The target is a prophage protein from Lactococcus.

Target sequence: MEQKELINFFIKEIENLGYDIQFIPMSNKVIINTHTLQCAINPSLVTPFSLAHDLHHALNKDDCRLRQCDTVSQHESRANIGAILTFWELWLDNDGDYEHFDLFCDVTGCPYEQSWMVVKSKYDEYYNTAI

Starting nanobody, numbered sequentially along the chain: QVQLVESGGGLVQPGGSLRLSCAASGFRLGLRSLYWVRQAPGKGPEWLSHMKSVSGSTKYTDSVKGRFTISRDNAKNTLYLQMNSLKPDDTAVYYCVARRGALLNEFYWGQGTQVTVSS

Predicted complex (target, then binder):
């Protein structure tokens, strides 16, 4: 599945949740406001991962409502893991495998090292603990 | 809270048609592998149809190929099974099923809807 098709799919999913989409040059890749239902996208920077990351926050109501909900790195790490697992599910469902992990990252925009740690630990958990 | 609710089952004559619906809440259907599964009394579950996440590519078991059509409406977050040319052997409880996890064979199941094909 091509990156452009994934981007368009996730934009449509955000619209289906009631968001208005605007394409804006800005420093961020994607900004979602769950109160106003506005979604701003930088068309030059956006990746499927950046869309899914912010969608994960919106769907799970993960926005940090308290200044002390930090753990900004932990909160972002959980959102990254959620997006990686979402895309890995899509990858396996569309005949993807571990041998083409580099292609997975290129198509989705998922960060290579974090994605590998997440994916490998789930694979090892399934096969190693089942033994 | 994840929920799948089937509807559209009922009594139908042989050769008739039914359309089953499955409304999902708590997740986006387009992001999951989706299935229709049926279970006749005293038999094991039969996995009838599969729709891949995103692309929506479909596969069918031989017993329903050409008669049943799986489809989804992402805007309504709803999965469908169009069943044509129904036979008495199609009598079963029909379940909407969504894959839960990427690396584990875990699934969300609906409660099922009864389809009875009888003259």
């Amino acid at each position: 599945m091509e990156q452009k098709e994934l981007i368009n799919f996730f934009i449509k999913e955000i619209e289906n949740l009631g968001y208005d989409i605007q394409f804006i040059p800005m420093s961020n890749k994607v900004i979602i406001n769950t109160h106003t239902l506005q979604c701003a996208i930088n068309p030059s920077l956006v990746t499927p991962f950046s869309l899914a990351h912010d969608l994960h926050h919106a769907l799970n109501k993960d926005d940090c409502r308290l200044r002390q909900c930090d753990t900004v790195s932990q909160h972002e790490s959980r959102a990254n893991i959620g997006a990686i697992l979402t895309f890995w599910e899509l990858w396996l469902d569309n005949d993807g495998d571990y041998e083409h992990f580099d292609l997975f990252c290129d198509v989705t925009g998922c960060p290579y090292e974090q994605s590998w740690m997440v994916v490998k630990s789930k694979y090892d958990e399934y096969y190693n603990t089942a033994i | 809270q994840v929920q799948l609710v089937e509807s559209g089952g009922g009594l139908v004559q042989p050769g008739g048609s039914l359309r089953l619906s499955c409304a999902a809440s708590g997740f986006r259907l387009g992001l999951r592998s989706l299935y229709w599964v049926r279970q006749a009394p005293g038999k094991g579950p039969e996995w009838l149809s599969h729709m891949k996440s995103v692309s929506g590519s479909t596969k069918y078991t031989d017993s329903v190929k050409g008669r049943f059509t799986i489809s989804r409406d992402n805007a309504k977050n709803t999965l469908y099974l169009q069943m044509n040319s129904l036979k008495p052997d199609d009598t079963a409880v029909y379940y909407c099923v969504a894959r839960r996890g990427a690396l584990l064979n875990e699934f969300y199941w609906g409660q099922g809807t009864q389809v009875t094909v009888s003259s």

All structures and outcomes here are computed rather than measured, with each effect judged by comparing predicted interfaces.

What does p.Leu103Val do in the nanobody's CDR3?

Prediction: No real change, so the starting design stays. Leucine lies against the target's Trp88, Leu92 and Lys122. The shorter valine keeps Lys122 and trades the others for Tyr126, apparently an even exchange.

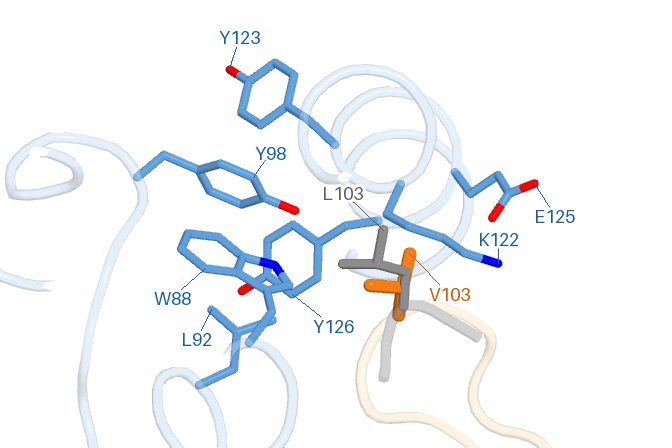
p.Leu103Val near Trp88, Leu92, Lys122 and Tyr126, with the old side chain gray, the new one orange and target residues blue. Here and below, any dashes link polar atoms that lie close in one sampled model; some don't hold up in repeat predictions, and the text doesn't count them.

How does p.Val54Pro fare in CDR2?

Prediction: A gain, making this mutant the best design so far. Valine contacts the target's Met1, Phe9 and Leu90, while proline keeps only Phe9. Binder Ser53 loses a hydrogen bond to target Asp93 but gains a backbone one to Asn94. Binder Arg99 forms a salt bridge with target Asp93, and binder Leu104 meets target Tyr126. The benefit may come from proline subtly repositioning the loops.

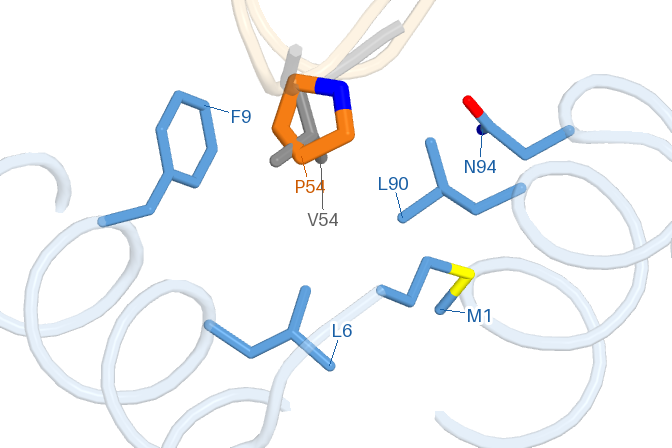
p.Val54Pro with target Met1, Phe9, Leu90 and Asn94.

What happens with p.Ser53Asp next door?

Prediction: This mutant is expected to be a much weaker binder and is dropped. Serine's backbone hydrogen-bonds to the target's Asn94, but with aspartate no reliable binding arrangement emerges. A larger, negative side chain may sit poorly so near the target's acidic Asp93 and Asp95.

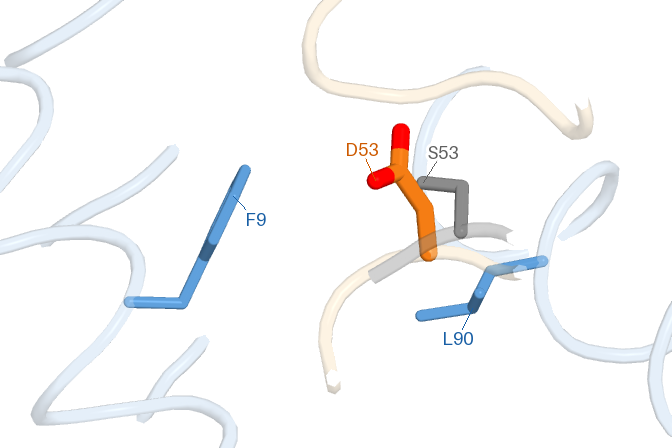
p.Ser53Asp with target Phe9 and Leu90.

What about p.Gly30Leu in CDR1?

Prediction: A large loss, so glycine stays. It only grazes the target's Phe9, and the leucine mutant cannot be placed on the target with confidence. A protruding side chain might crowd this spot or disturb the loop.

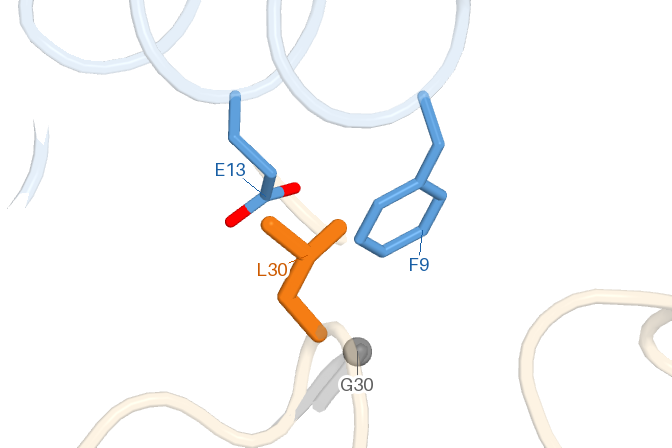
p.Gly30Leu, overlaid on the earlier design's pose, with target Phe9 and Glu13.

What does p.Pro54Phe do in CDR2?

Prediction: A large gain, and this becomes the best design so far. Where proline meets only the target's Phe9, phenylalanine also reaches Met1, Glu5, Leu6 and Asn94. Its broad ring probably covers this partly hydrophobic patch more fully. Binder Leu31, Lys52 and Ser53 add contacts with target Leu90, Asp95 and Asp93 respectively, although binder Arg99 loses its salt bridge.

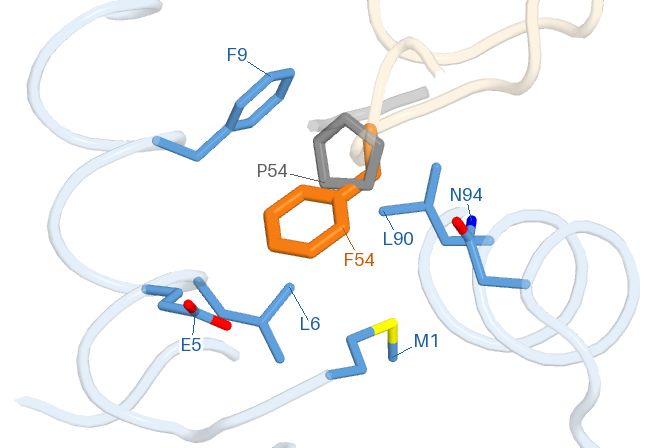
p.Pro54Phe with target Met1, Glu5, Leu6, Phe9 and Asn94.

How does p.Arg28His play out in CDR1?

Prediction: Much weaker binding is expected, so arginine remains. It forms a salt bridge with the target's Glu13 and rests against Leu17 and Leu59. The histidine mutant has no dependable modelled position. Shorter and mostly uncharged, histidine probably cannot supply the same ion pair.

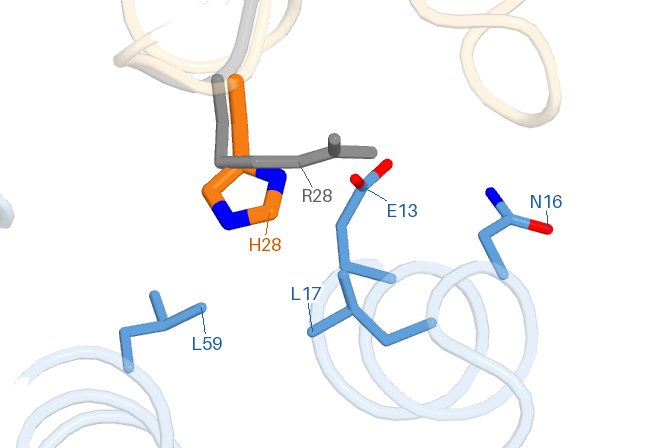
p.Arg28His with target Glu13, Leu17 and Leu59.

What follows from p.Ser55Ala in CDR2?

Prediction: Essentially no difference, and the best design so far keeps serine. Its hydrogen bond to the target's Asn94 disappears, and alanine makes no lasting contact. That bond seems to contribute little.

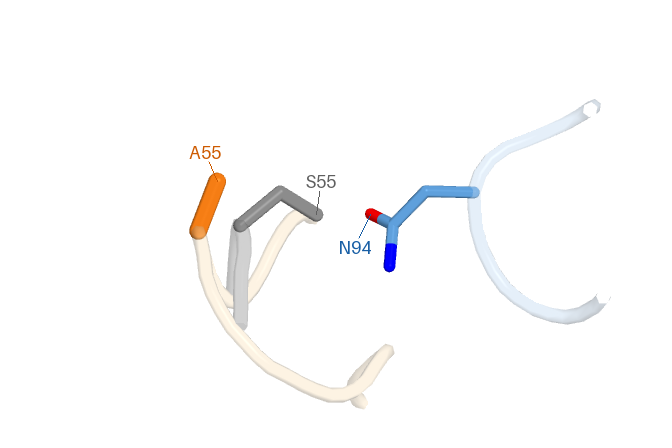
p.Ser55Ala beside target Asn94.

What does p.Ser53Lys + p.Phe54Trp do to the same loop?

Prediction: The pair brings a large loss and is discarded. Binder Ser53 hydrogen-bonds to the target's Asp93 and Asn94, while Phe54 covers the patch around Leu6 and Phe9. With both enlarged, the model finds no convincing fit. Crowding is plausible, but either replacement could be responsible.

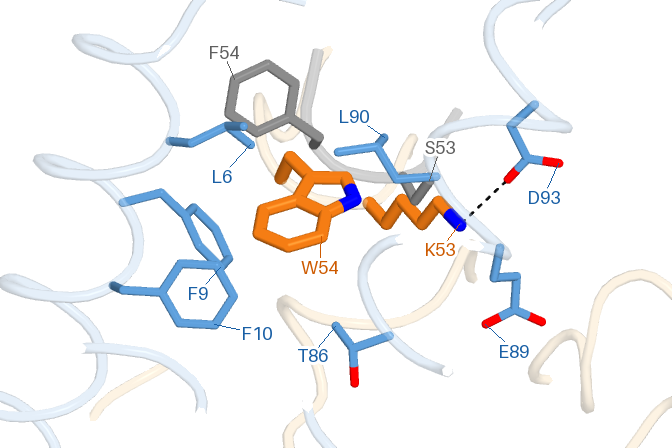
p.Ser53Lys + p.Phe54Trp with target Leu6, Phe9, Leu90 and Asp93.

How does p.Gly30Asn fare in CDR1?

Prediction: This mutant is expected to be a far weaker binder and is set aside. Glycine just brushes the target's Phe9 and Leu90, whereas asparagine presses against Phe9 and Glu13 and hydrogen-bonds to the latter. These added contacts do not explain the loss. As with leucine, the loop may not accommodate the side chain comfortably.

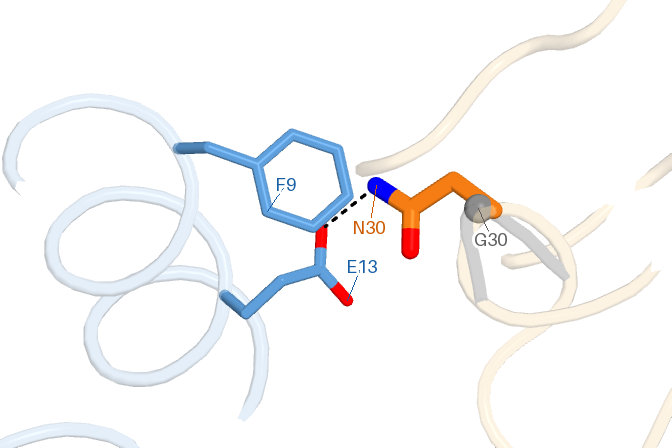
p.Gly30Asn with target Phe9 and Glu13.

What is the effect of p.Lys52Asn in CDR2?

Prediction: A large loss, so lysine is retained. Its salt bridge with the target's Asp95 gives way to a hydrogen bond with the backbone of Asp93. At target Glu89, binder Arg32 gains a salt bridge, while binder Ala102 swaps its backbone hydrogen bond for packing. The acidic target loop seems to favor lysine's reach and positive charge.

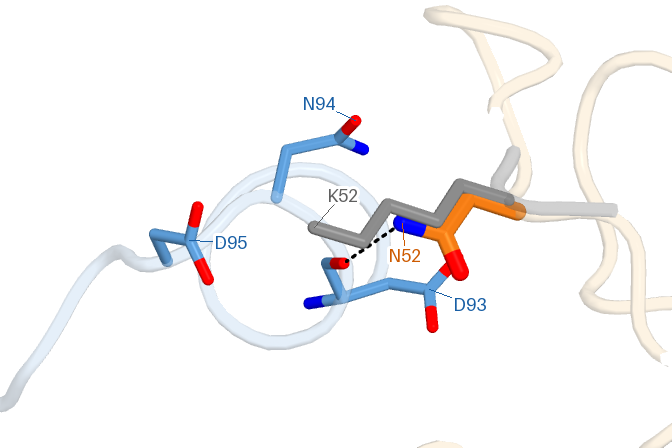
p.Lys52Asn with target Asp93, Asn94 and Asp95.

What about p.Leu104Met in CDR3?

Prediction: The mutant comes out about level and is not adopted. Leucine sits against the target's Tyr126, which the more flexible methionine only skims. This contact appears to be of minor importance.

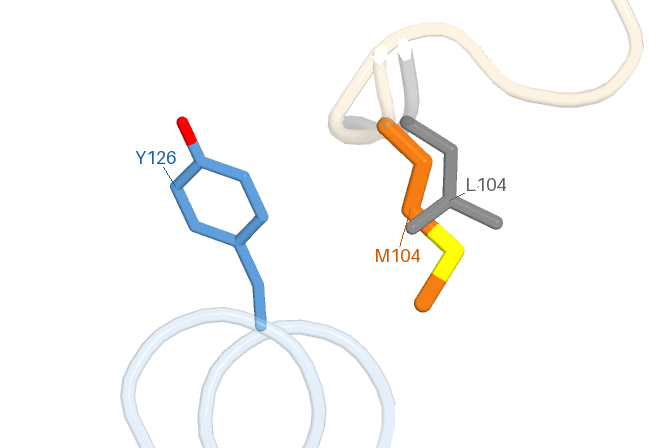
p.Leu104Met beside target Tyr126.

What happens with p.Leu31Phe + p.Gly101Arg, in CDR1 and CDR3?

Prediction: This is expected to be a stronger binder, and both replacements enter the best design so far. Phe31 keeps leucine's contacts with the target's Phe9, Phe10, Thr86 and Leu90 and adds Glu13 and Ile131. Where Gly101 hardly reaches target Glu89, arginine lies along Tyr123 and Asp124. Binder Arg28 leaves target Leu17 and Leu59. Fuller packing may explain the gain, but neither replacement can be credited alone.

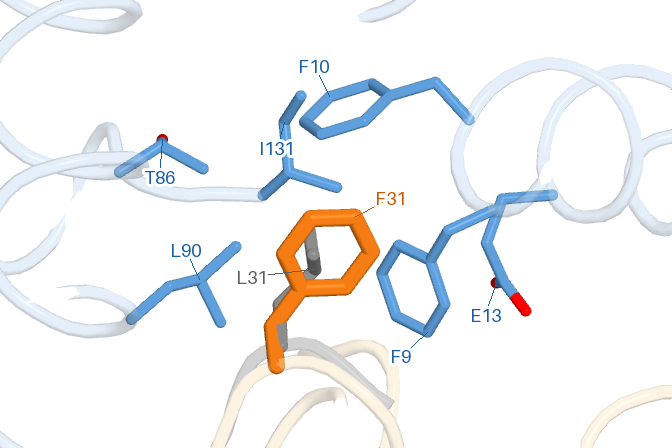
p.Leu31Phe with target Phe9, Phe10, Glu13, Thr86, Leu90 and Ile131.

How does p.Gly30Pro + p.Ala102Arg compare, in the same two loops?

Prediction: No appreciable change, so neither is kept. Proline contacts the target's Phe9 and Glu13, and its compact ring may fit where leucine and asparagine struggle. Arg102 preserves alanine's backbone hydrogen bond to target Glu89 and its contact with Leu92, adding a salt bridge to Asp93. Binder Leu103, however, loses target Leu92. Opposing effects could be cancelling out.

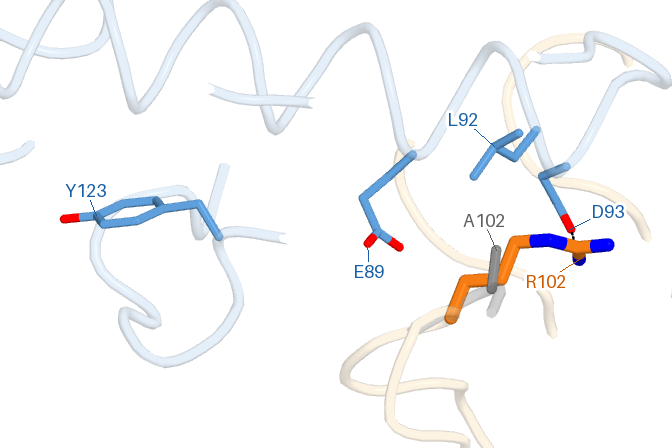
p.Ala102Arg with target Glu89, Leu92 and Asp93.

What does p.Arg100Gly + p.Ala102Phe do in CDR3?

Prediction: A loss, leaving the best design so far unchanged. Binder position 100 makes only glancing contact with the target's Glu89 either way. Phe102 holds on to target Glu89 and Leu92 and also meets Asp93. Contacts offer no clear explanation, though glycine might loosen the loop, or the ring might be a poor neighbor for aspartate.

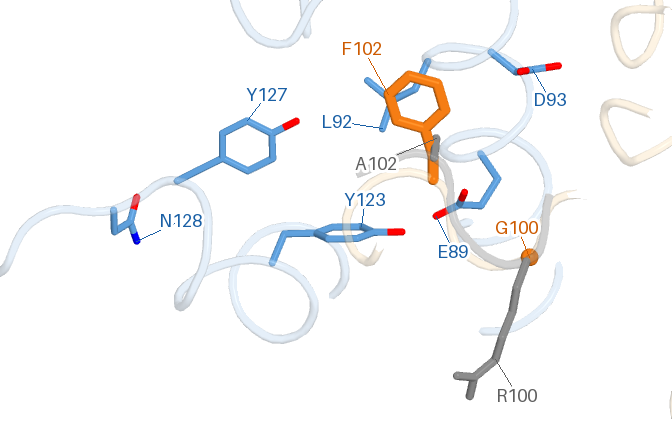
p.Arg100Gly + p.Ala102Phe with target Glu89, Leu92 and Asp93.

What comes of p.Ser33Ala in CDR1?

Prediction: Binding is expected to stay much the same, and serine stays. Its hydrogen bond to the target's Asp93 shrinks to a faint touch with alanine, while binder Arg28 regains target Leu17. This hydroxyl, too, looks dispensable.

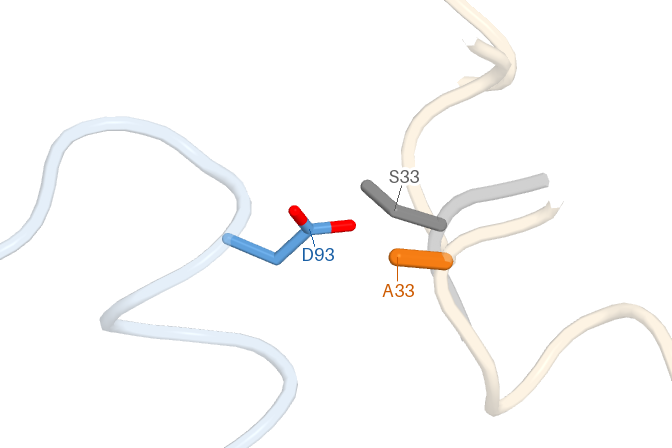
p.Ser33Ala beside target Asp93.

How does p.Phe31Tyr + p.Arg100Ala fare, in CDR1 and CDR3?

Prediction: A large loss, and the pair is not carried forward. Tyrosine keeps the target's Phe9, Phe10 and Glu13 but loses Thr86, Leu90 and Ile131, perhaps because its hydroxyl is awkward to bury. Ala100 lacks even arginine's light touch on target Glu89. Both mutants that remove Arg100 lose ground, so it could also matter, though it is never replaced alone.

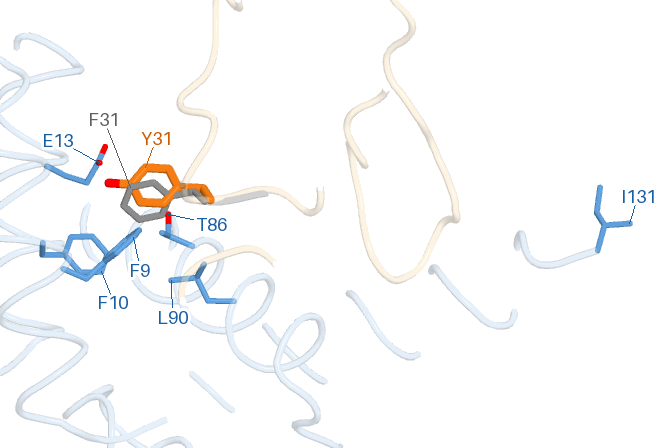
p.Phe31Tyr with target Phe9, Phe10, Glu13, Thr86, Leu90 and Ile131.

The best design overall carries p.Leu31Phe + p.Val54Phe + p.Gly101Arg. It has a confidently modelled interface and a large predicted gain over the start.

Final sequence: QVQLVESGGGLVQPGGSLRLSCAASGFRLGFRSLYWVRQAPGKGPEWLSHMKSFSGSTKYTDSVKGRFTISRDNAKNTLYLQMNSLKPDDTAVYYCVARRRALLNEFYWGQGTQVTVSS

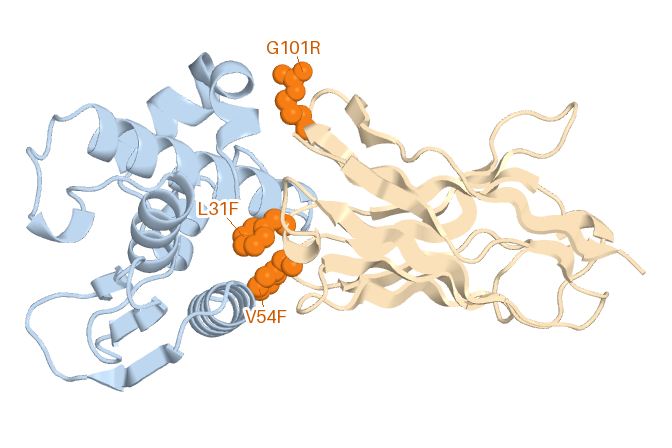
The whole final complex, with the target pale blue, the binder pale orange and side chains that differ from the start as orange spheres.

For this target, the predictions favor hydrophobic rings on either side of its Phe9, supported by well-placed positive charges. Binder Phe54, the clearest single improvement, covers the patch around target Leu6, while binder Phe31 lies against target Phe10 and Leu90. Long, basic side chains are preferred at binder positions 28 and 52, pairing with target Glu13 and Asp95. Small, polar Ser53 suits the target's Asp93 and Asn94. In CDR3, the favored design has Arg101 against target Tyr123 and Asp124, and the backbone of Ala102 bonded to target Glu89.

The binder has some freedom at positions 33, 55, 103 and 104, where conservative replacements change little. The predictions argue against leucine or asparagine at 30, aspartate at 53, and giving up either the Arg28 or the Lys52 salt bridge. On less certain evidence from paired replacements, they also discourage enlarging 53 and 54 together, tyrosine at 31, phenylalanine at 102 and removing Arg100.